# Swapping side chains on a minibinder for ribosomal protein S8

The surface this binder covers on eukaryotic ribosomal protein S8, a component of the small ribosomal subunit, spans helices, strands and a bit of loop. One part offers a tryptophan among acidic side chains, with a lysine and a phenylalanine on nearby strands. Another presents an arginine, an alanine and a glutamine where a helix ends.

Target sequence: MKNTLWNISADLKNSQISRRNFMYQQKTKLIIAFLDILWDEGFILGYKIYSADSNILKIFLKYKNGNPVINSVKPISKPSQQIYYSVSQLWKLDSKKNLIILTTSKGLMTVNECKRAQIGGKPLFIIR

The binder has 63 residues and meets the target with two helices.

Starting sequence: NERRIRLLRRRIRILKRIIRILERIINYLSMKGERRAINIVIRMVKETKRMVRETQRMVIDLQ

The two are predicted to dock like this:
């Protein structure tokens, strides 16, 4: 499960270095939640089901002036090192320069979503 | 397909305005400490964002 997100982050980086217009990824609930966040935040153009039989997604990559919109996708820590952050601790994080994605009791959420919902979580990824 | 794409993009703009309004309501309710109402509006934001994505997917399919 966690390897799936790290695999897609590596695939995103490699695909954008190669300047590909799209990439493919296995459809899972976790991958969809991650892509929905990227789509809402403007880091991808979108995705659609490429093959329902094989559970494959086609993800449309976004570029600005020939440069990838996603500059980096970094895991915050290894799974054994993930630390819970309360709502008050989340207010201390700099989320203006970074998109920080957390795992929470309600699924994957951004720092801003966690602040609005008044719930904490474990940071997973920093995207810029 | 140009007319259909223009209509879908207009719908996306309207939905995004609705999201901004809902987010302002969340901020107001947060100041008032209305946690149950905040959860309802957060759910409305999530559903509206899903509608934006679905509408954006229709634009992708027409291009």
């Amino acid at each position: 499960m966690k390897n799936t997100l790290w695999n897609i982050s590596a695939d995103l980086k490699n695909s954008q270095i190669s300047r590909r217009n799209f990439m493919y990824q296995q459809k899972t609930k976790l991958i969809i939640a991650f892509l929905d966040i990227l789509w809402d935040e403007g880091f991808i153009l979108g995705y659609k089901i490429y093959s329902a039989d094989s559970n494959i997604l086609k993800i449309f990559l976004k570029y600005k002036n020939g440069n990838p919109v996603i500059n980096s996708v970094k895991p915050i820590s290894k799974p054994s090192q993930q630390i819970y952050y309360s709502v008050s601790q989340l207010w201390k994080l700099d989320s203006k320069k970074n998109l920080i994605i957390l795992t929470t009791s309600k699924g994957l959420m951004t720092v801003n979503e966690c602040k609005r919902a008044q719930i904490g979580g474990k940071p997973l990824f920093i995207i810029r | 397909n140009e007319r259909r794409i223009r209509l879908l993009r207009r719908r996306i703009r309207i939905l995004k305005r609705i999201i901004r309004i809902l987010e302002r309501i969340i901020n107001y309710l947060s100041m008032k400490g209305e946690r149950r109402a905040i959860n309802i509006v957060i759910r409305m934001v999530k559903e509206t964002k899903r509608m934006v994505r679905e509408t954006q997917r229709m634009v992708i399919d027409l291009q």

Every structure and binding outcome here comes from computation, not from experiment. Each mutant is made from the baseline, meaning the best design so far, and compared with it.

## I38->A

What happens when an isoleucine on the binder's second helix shrinks to alanine?

Predicted binding is greatly improved, and I38->A enters the baseline. The isoleucine only grazes target R116, and alanine makes no lasting contact. Elsewhere, binder R35 gains a hydrogen bond to the R116 backbone, and binder K49 no longer sits close to that arginine's like charge. Removing bulk may let the helix settle more favorably.

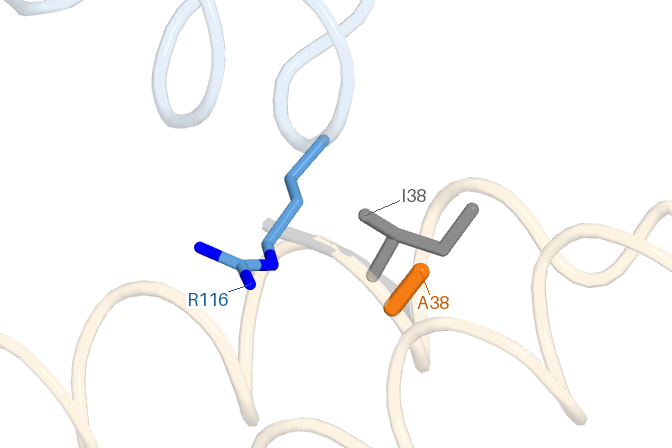
I38->A beside target R116, with the old side chain gray, the new one orange and target residues blue. The close-ups each come from a single predicted structure, whose polar contacts are dashed; only those that persist from model to model count as bonds in the text.

## R57->V

How does valine fare in place of R57 on the binder's second helix?

It leaves predicted binding sharply reduced. The arginine lies against target W39 and hydrogen-bonds to the backbone of target Y47. The mutant has no reliable placement, so the reason is an inference: valine lacks both the reach and the side-chain donor for those contacts.

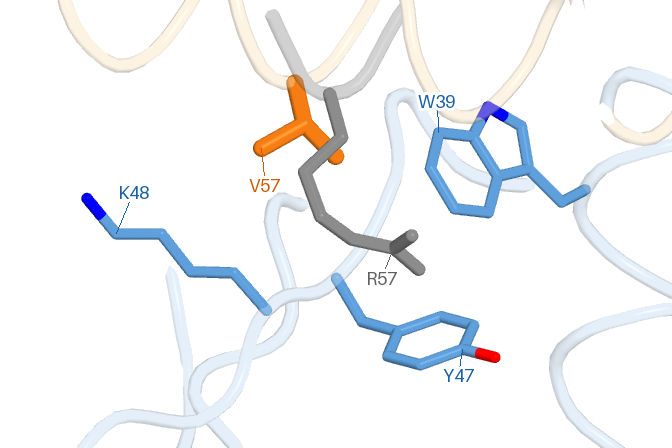
R57->V with target W39, Y47 and K48.

## R35->L

What follows if leucine replaces R35, early in the binder's second helix?

Predicted binding is greatly reduced. R35 donates a hydrogen bond to the backbone of target R116 and rests against target Q118, whereas leucine holds no steady contact. Backbone carbonyls at the end of a helix welcome donors, which probably makes this a poor spot for a hydrocarbon.

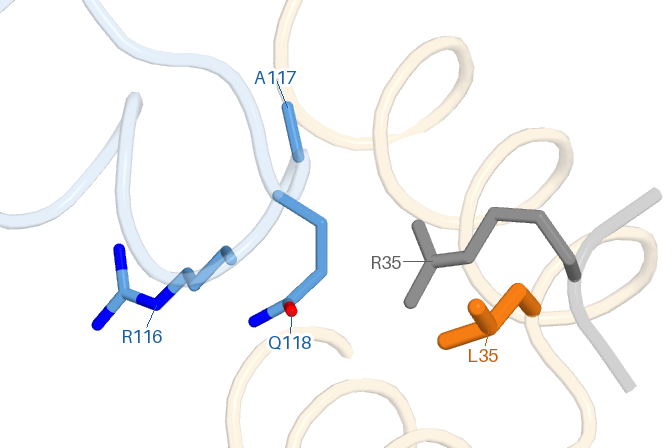
R35->L with target R116, A117 and Q118.

## K49->Q

Does it matter if binder K49, midway along the second helix, becomes glutamine?

Yes, predicted binding is strongly reduced. The lysine touches target D40 and forms a salt bridge with target E113. Glutamine is polar but neutral, and the mutant cannot be placed with confidence. This acidic patch appears to call for a positive charge.

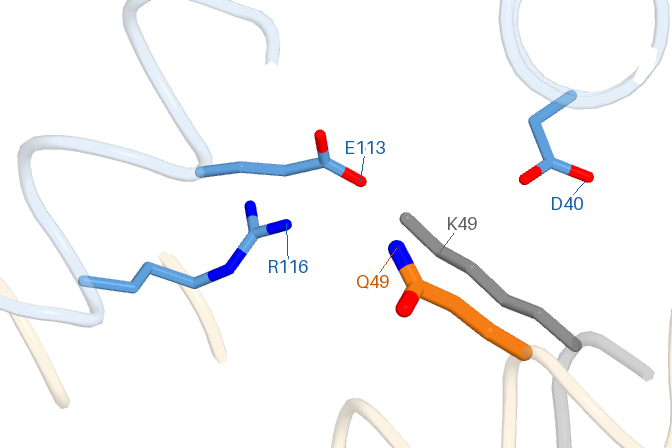
K49->Q with target D40, E113 and R116.

## I60->F

What does an aromatic ring do in place of I60, near the binder's C-terminus?

Predicted binding is essentially unchanged, so the baseline keeps isoleucine. That residue lies against target K48 and F60, while the ring retains only the latter contact. Binder R35 gains a hydrogen bond to target Q118, and binder R53 adds packing against target D40. The gains and the loss may cancel.

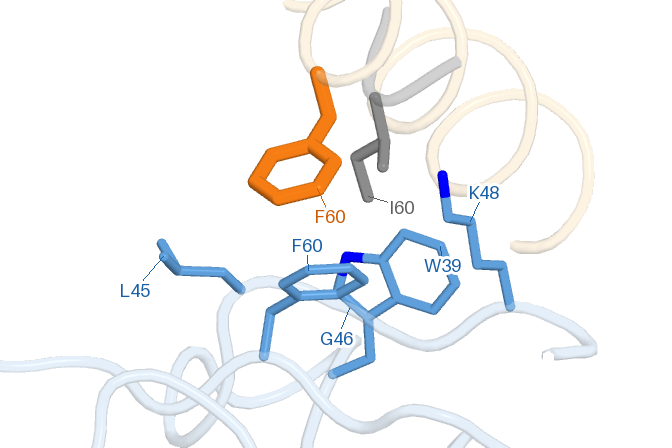
I60->F with target W39, L45, G46, K48 and F60.

## I26->D/R35->L

How does an aspartate on the binder's first helix combine with leucine at position 35?

With both swaps, predicted binding is greatly reduced. In the baseline, binder I26 leans on target R116, while binder R35 engages that residue's backbone and target Q118. No dependable arrangement emerges for the mutant. Since R35->L is very costly alone, the aspartate's share is unknown.

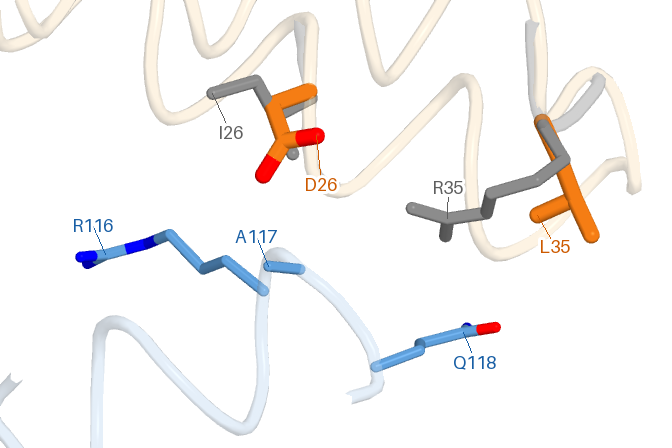
I26->D/R35->L laid onto the baseline's pose, with target R116, A117 and Q118.

## N27->D

What if N27, on the binder's first helix, becomes aspartate?

Predicted binding is improved, and the swap is carried forward. Asparagine merely brushes target R116, but aspartate forms a salt bridge with it. The two side chains have nearly the same shape, so the added negative charge is the likely cause.

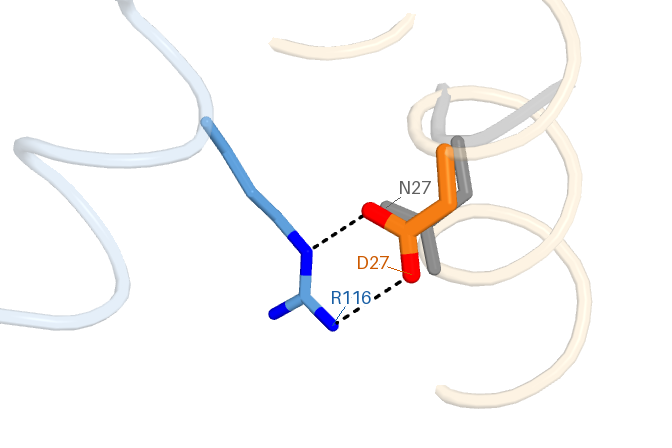
N27->D with target R116.

## K49->Y

How does the design respond to tyrosine at binder position 49?

Its predicted binding is severely reduced. Tyrosine cannot reproduce the lysine's salt bridge to target E113 beside target D40, and the modelled complex becomes uncertain. Glutamine and tyrosine differ widely in shape yet fare alike, which points to the missing charge.

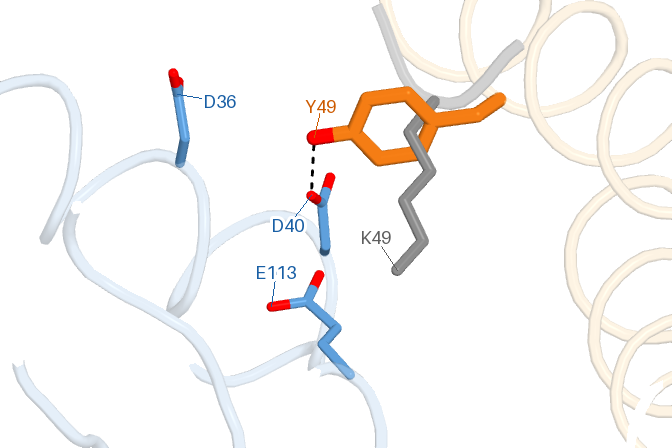
K49->Y with target D36, D40 and E113.

## R57->K

What comes of trading binder R57 for another positive residue, lysine?

Predicted binding is reduced. Lysine still rests on target W39 but loses the hydrogen bond to the backbone of target Y47, and a new contact between binder I60 and W39 does not compensate. Length and charge may explain why lysine costs less than valine, while arginine's branched tip seems better placed for the backbone bond.

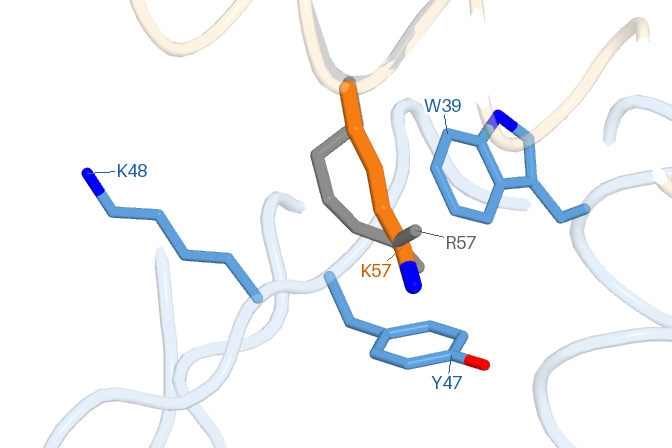
R57->K with target W39, Y47 and K48.

## R35->N

How does a small polar residue, asparagine, perform at binder position 35?

The swap leaves predicted binding greatly reduced. Asparagine scarcely reaches target Q118 and lacks the arginine's bond to the backbone of target R116. Together with the leucine result, this suggests that the position needs both length and a hydrogen-bond donor.

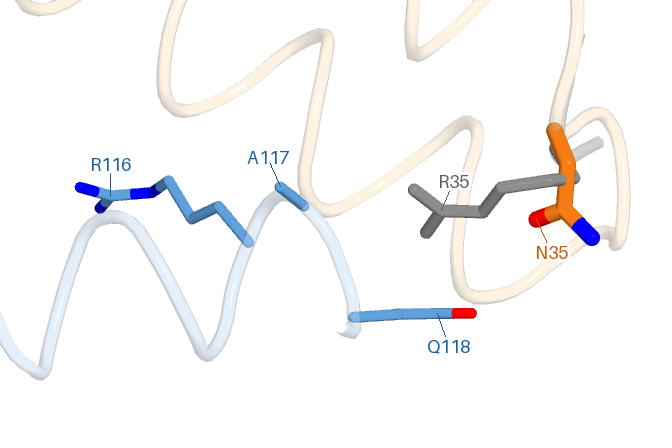
R35->N with target R116, A117 and Q118.

## E23->Q/I42->W

What results from pairing glutamine on the binder's first helix with tryptophan on its second?

Predicted binding is sharply reduced. Binder Q23 stays against target R116 but gives up the salt bridge. Binder W42 contacts target K106, whereas isoleucine sits on target A117, and binder R35 loses its bond to the R116 backbone. The bulky ring may disturb the local fit, though neither swap is tested alone.

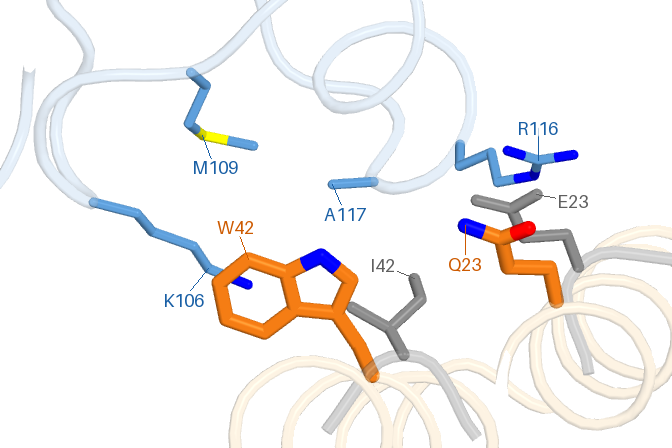
E23->Q/I42->W with target K106, M109, R116 and A117.

## E23->I

What happens when binder E23 alone changes, to isoleucine?

Predicted binding is about unchanged, and the baseline stands. The salt bridge to target R116 disappears, but packing against that arginine remains. Binder D27 also pairs with R116, which may make a second acid dispensable.

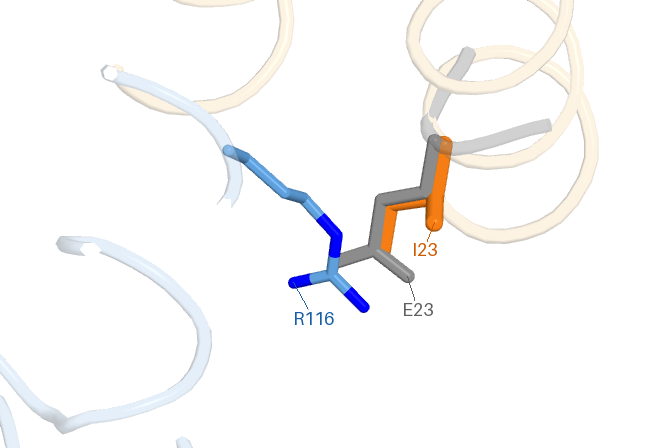
E23->I with target R116.

## E23->L

And how does leucine fare at binder position 23?

Again predicted binding is effectively unchanged, so glutamate stays. Leucine also lies along target R116 without a salt bridge. Tolerance of two uncharged residues here casts suspicion on the tryptophan in E23->Q/I42->W, without proving it responsible.

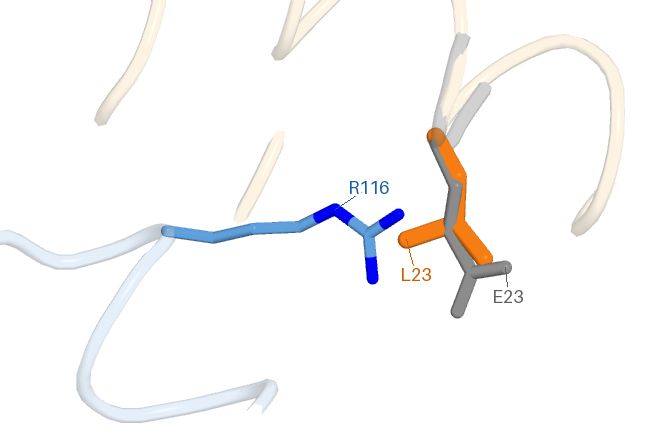
E23->L with target R116.

## Q56->Y

What is the effect of tyrosine in place of Q56, late in the binder's second helix?

This mutant's predicted binding is reduced. Glutamine both touches target W39 and hydrogen-bonds to it, while tyrosine keeps only the packing. The lost bond, the larger side chain or both could account for the drop.

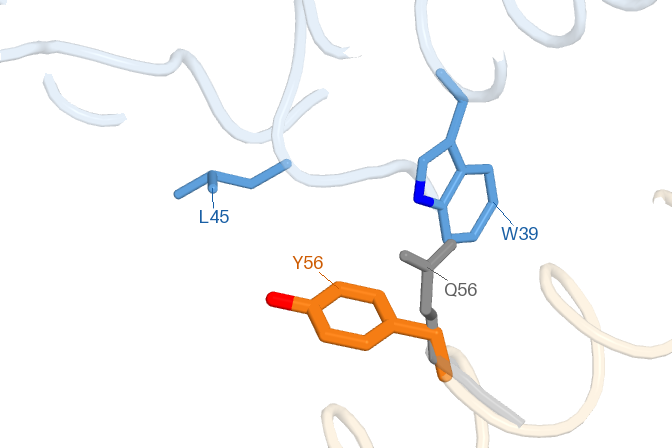
Q56->Y with target W39 and L45.

## R53->F/D61->Q

What if two charged residues on the binder's second helix become phenylalanine and glutamine?

Predicted binding is greatly reduced. Binder R53 lies against target D36 and W39 and forms salt bridges with target D36 and D40, while binder D61 pairs with target K48. The mutant has no trustworthy docked position. Losing these charge pairs is a plausible cause, but the two swaps cannot be weighed separately.

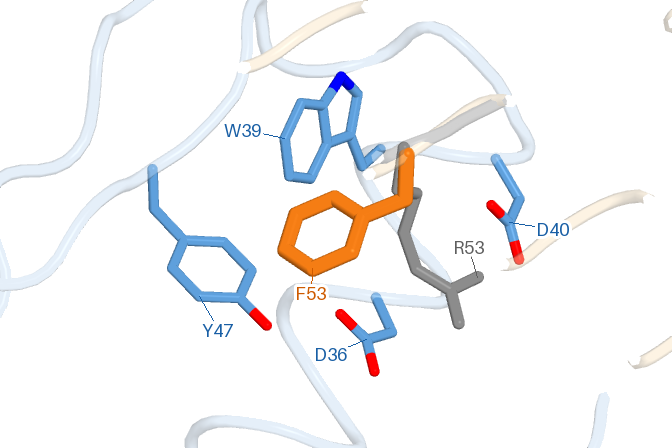
R53->F, with the mutant laid onto the baseline's pose, beside target D36, W39, D40 and Y47.

## S30->N/Q56->G

How does asparagine on the binder's first helix work alongside glycine on its second?

Predicted binding is improved, and both swaps join the baseline. Binder S30 only skims target R116 and Q118, whereas N30 hydrogen-bonds to the R116 backbone. Binder R35 shifts its backbone bond from R116 to target A117.

Binder G56 gives up the hydrogen bond and most of the contact with target W39, while binder I60 gains packing against target G46. The added donor may secure the end of the target helix, and glycine may allow a closer approach than tyrosine does. Neither swap can claim the gain alone.

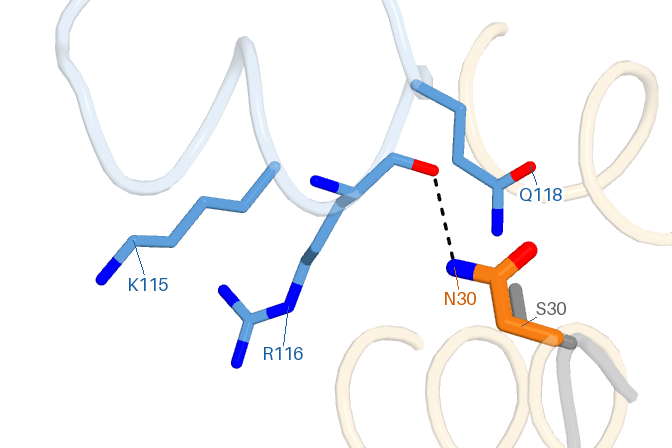
S30->N with target K115, R116 and Q118.

## N27->D/S30->N/I38->A/Q56->G

The best design of the series carries these four swaps. Its predicted binding is greatly improved over the start, and its interface is modelled with confidence.

Final sequence: NERRIRLLRRRIRILKRIIRILERIIDYLNMKGERRAANIVIRMVKETKRMVRETGRMVIDLQ

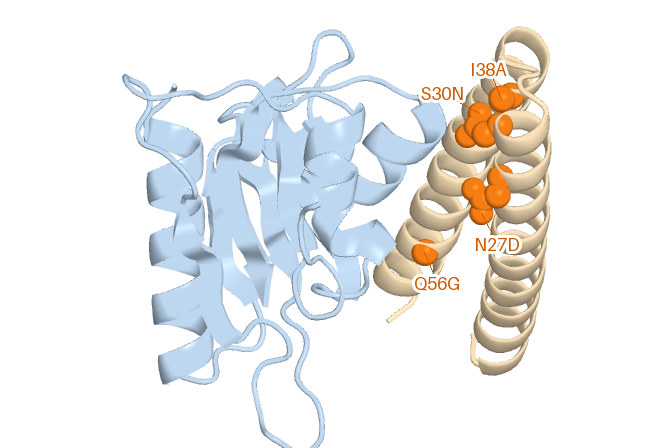
The whole final complex, with the target pale blue, the binder pale orange and side chains that differ from the start as orange spheres.

## What this target wants from a binder

Around target R116, the predictions favor an acid at binder position 27, with packing from binder I26 and from position 23, where glutamate, isoleucine and leucine serve about equally. They favor a long donor, arginine, at binder position 35 to reach the target backbone. Asparagine at 30 adds another backbone bond, though it is supported only together with glycine at 56. Nearby, alanine is preferred to isoleucine at binder position 38, and binder I42 rests on target A117.

Across the acidic patch and target W39, the predictions favor long, positive binder side chains: K49 for target E113, and R57 for target W39 and the Y47 backbone. Binder R53 and D61, tested only jointly, complement target D36 and D40 and target K48, respectively. Binder position 60 accepts either isoleucine or phenylalanine against target F60.

The changes to avoid, by these predictions, are neutral residues at binder position 49, shorter side chains at 35 or 57, tyrosine at 56, removal of both charges at 53 and 61, and probably tryptophan at 42.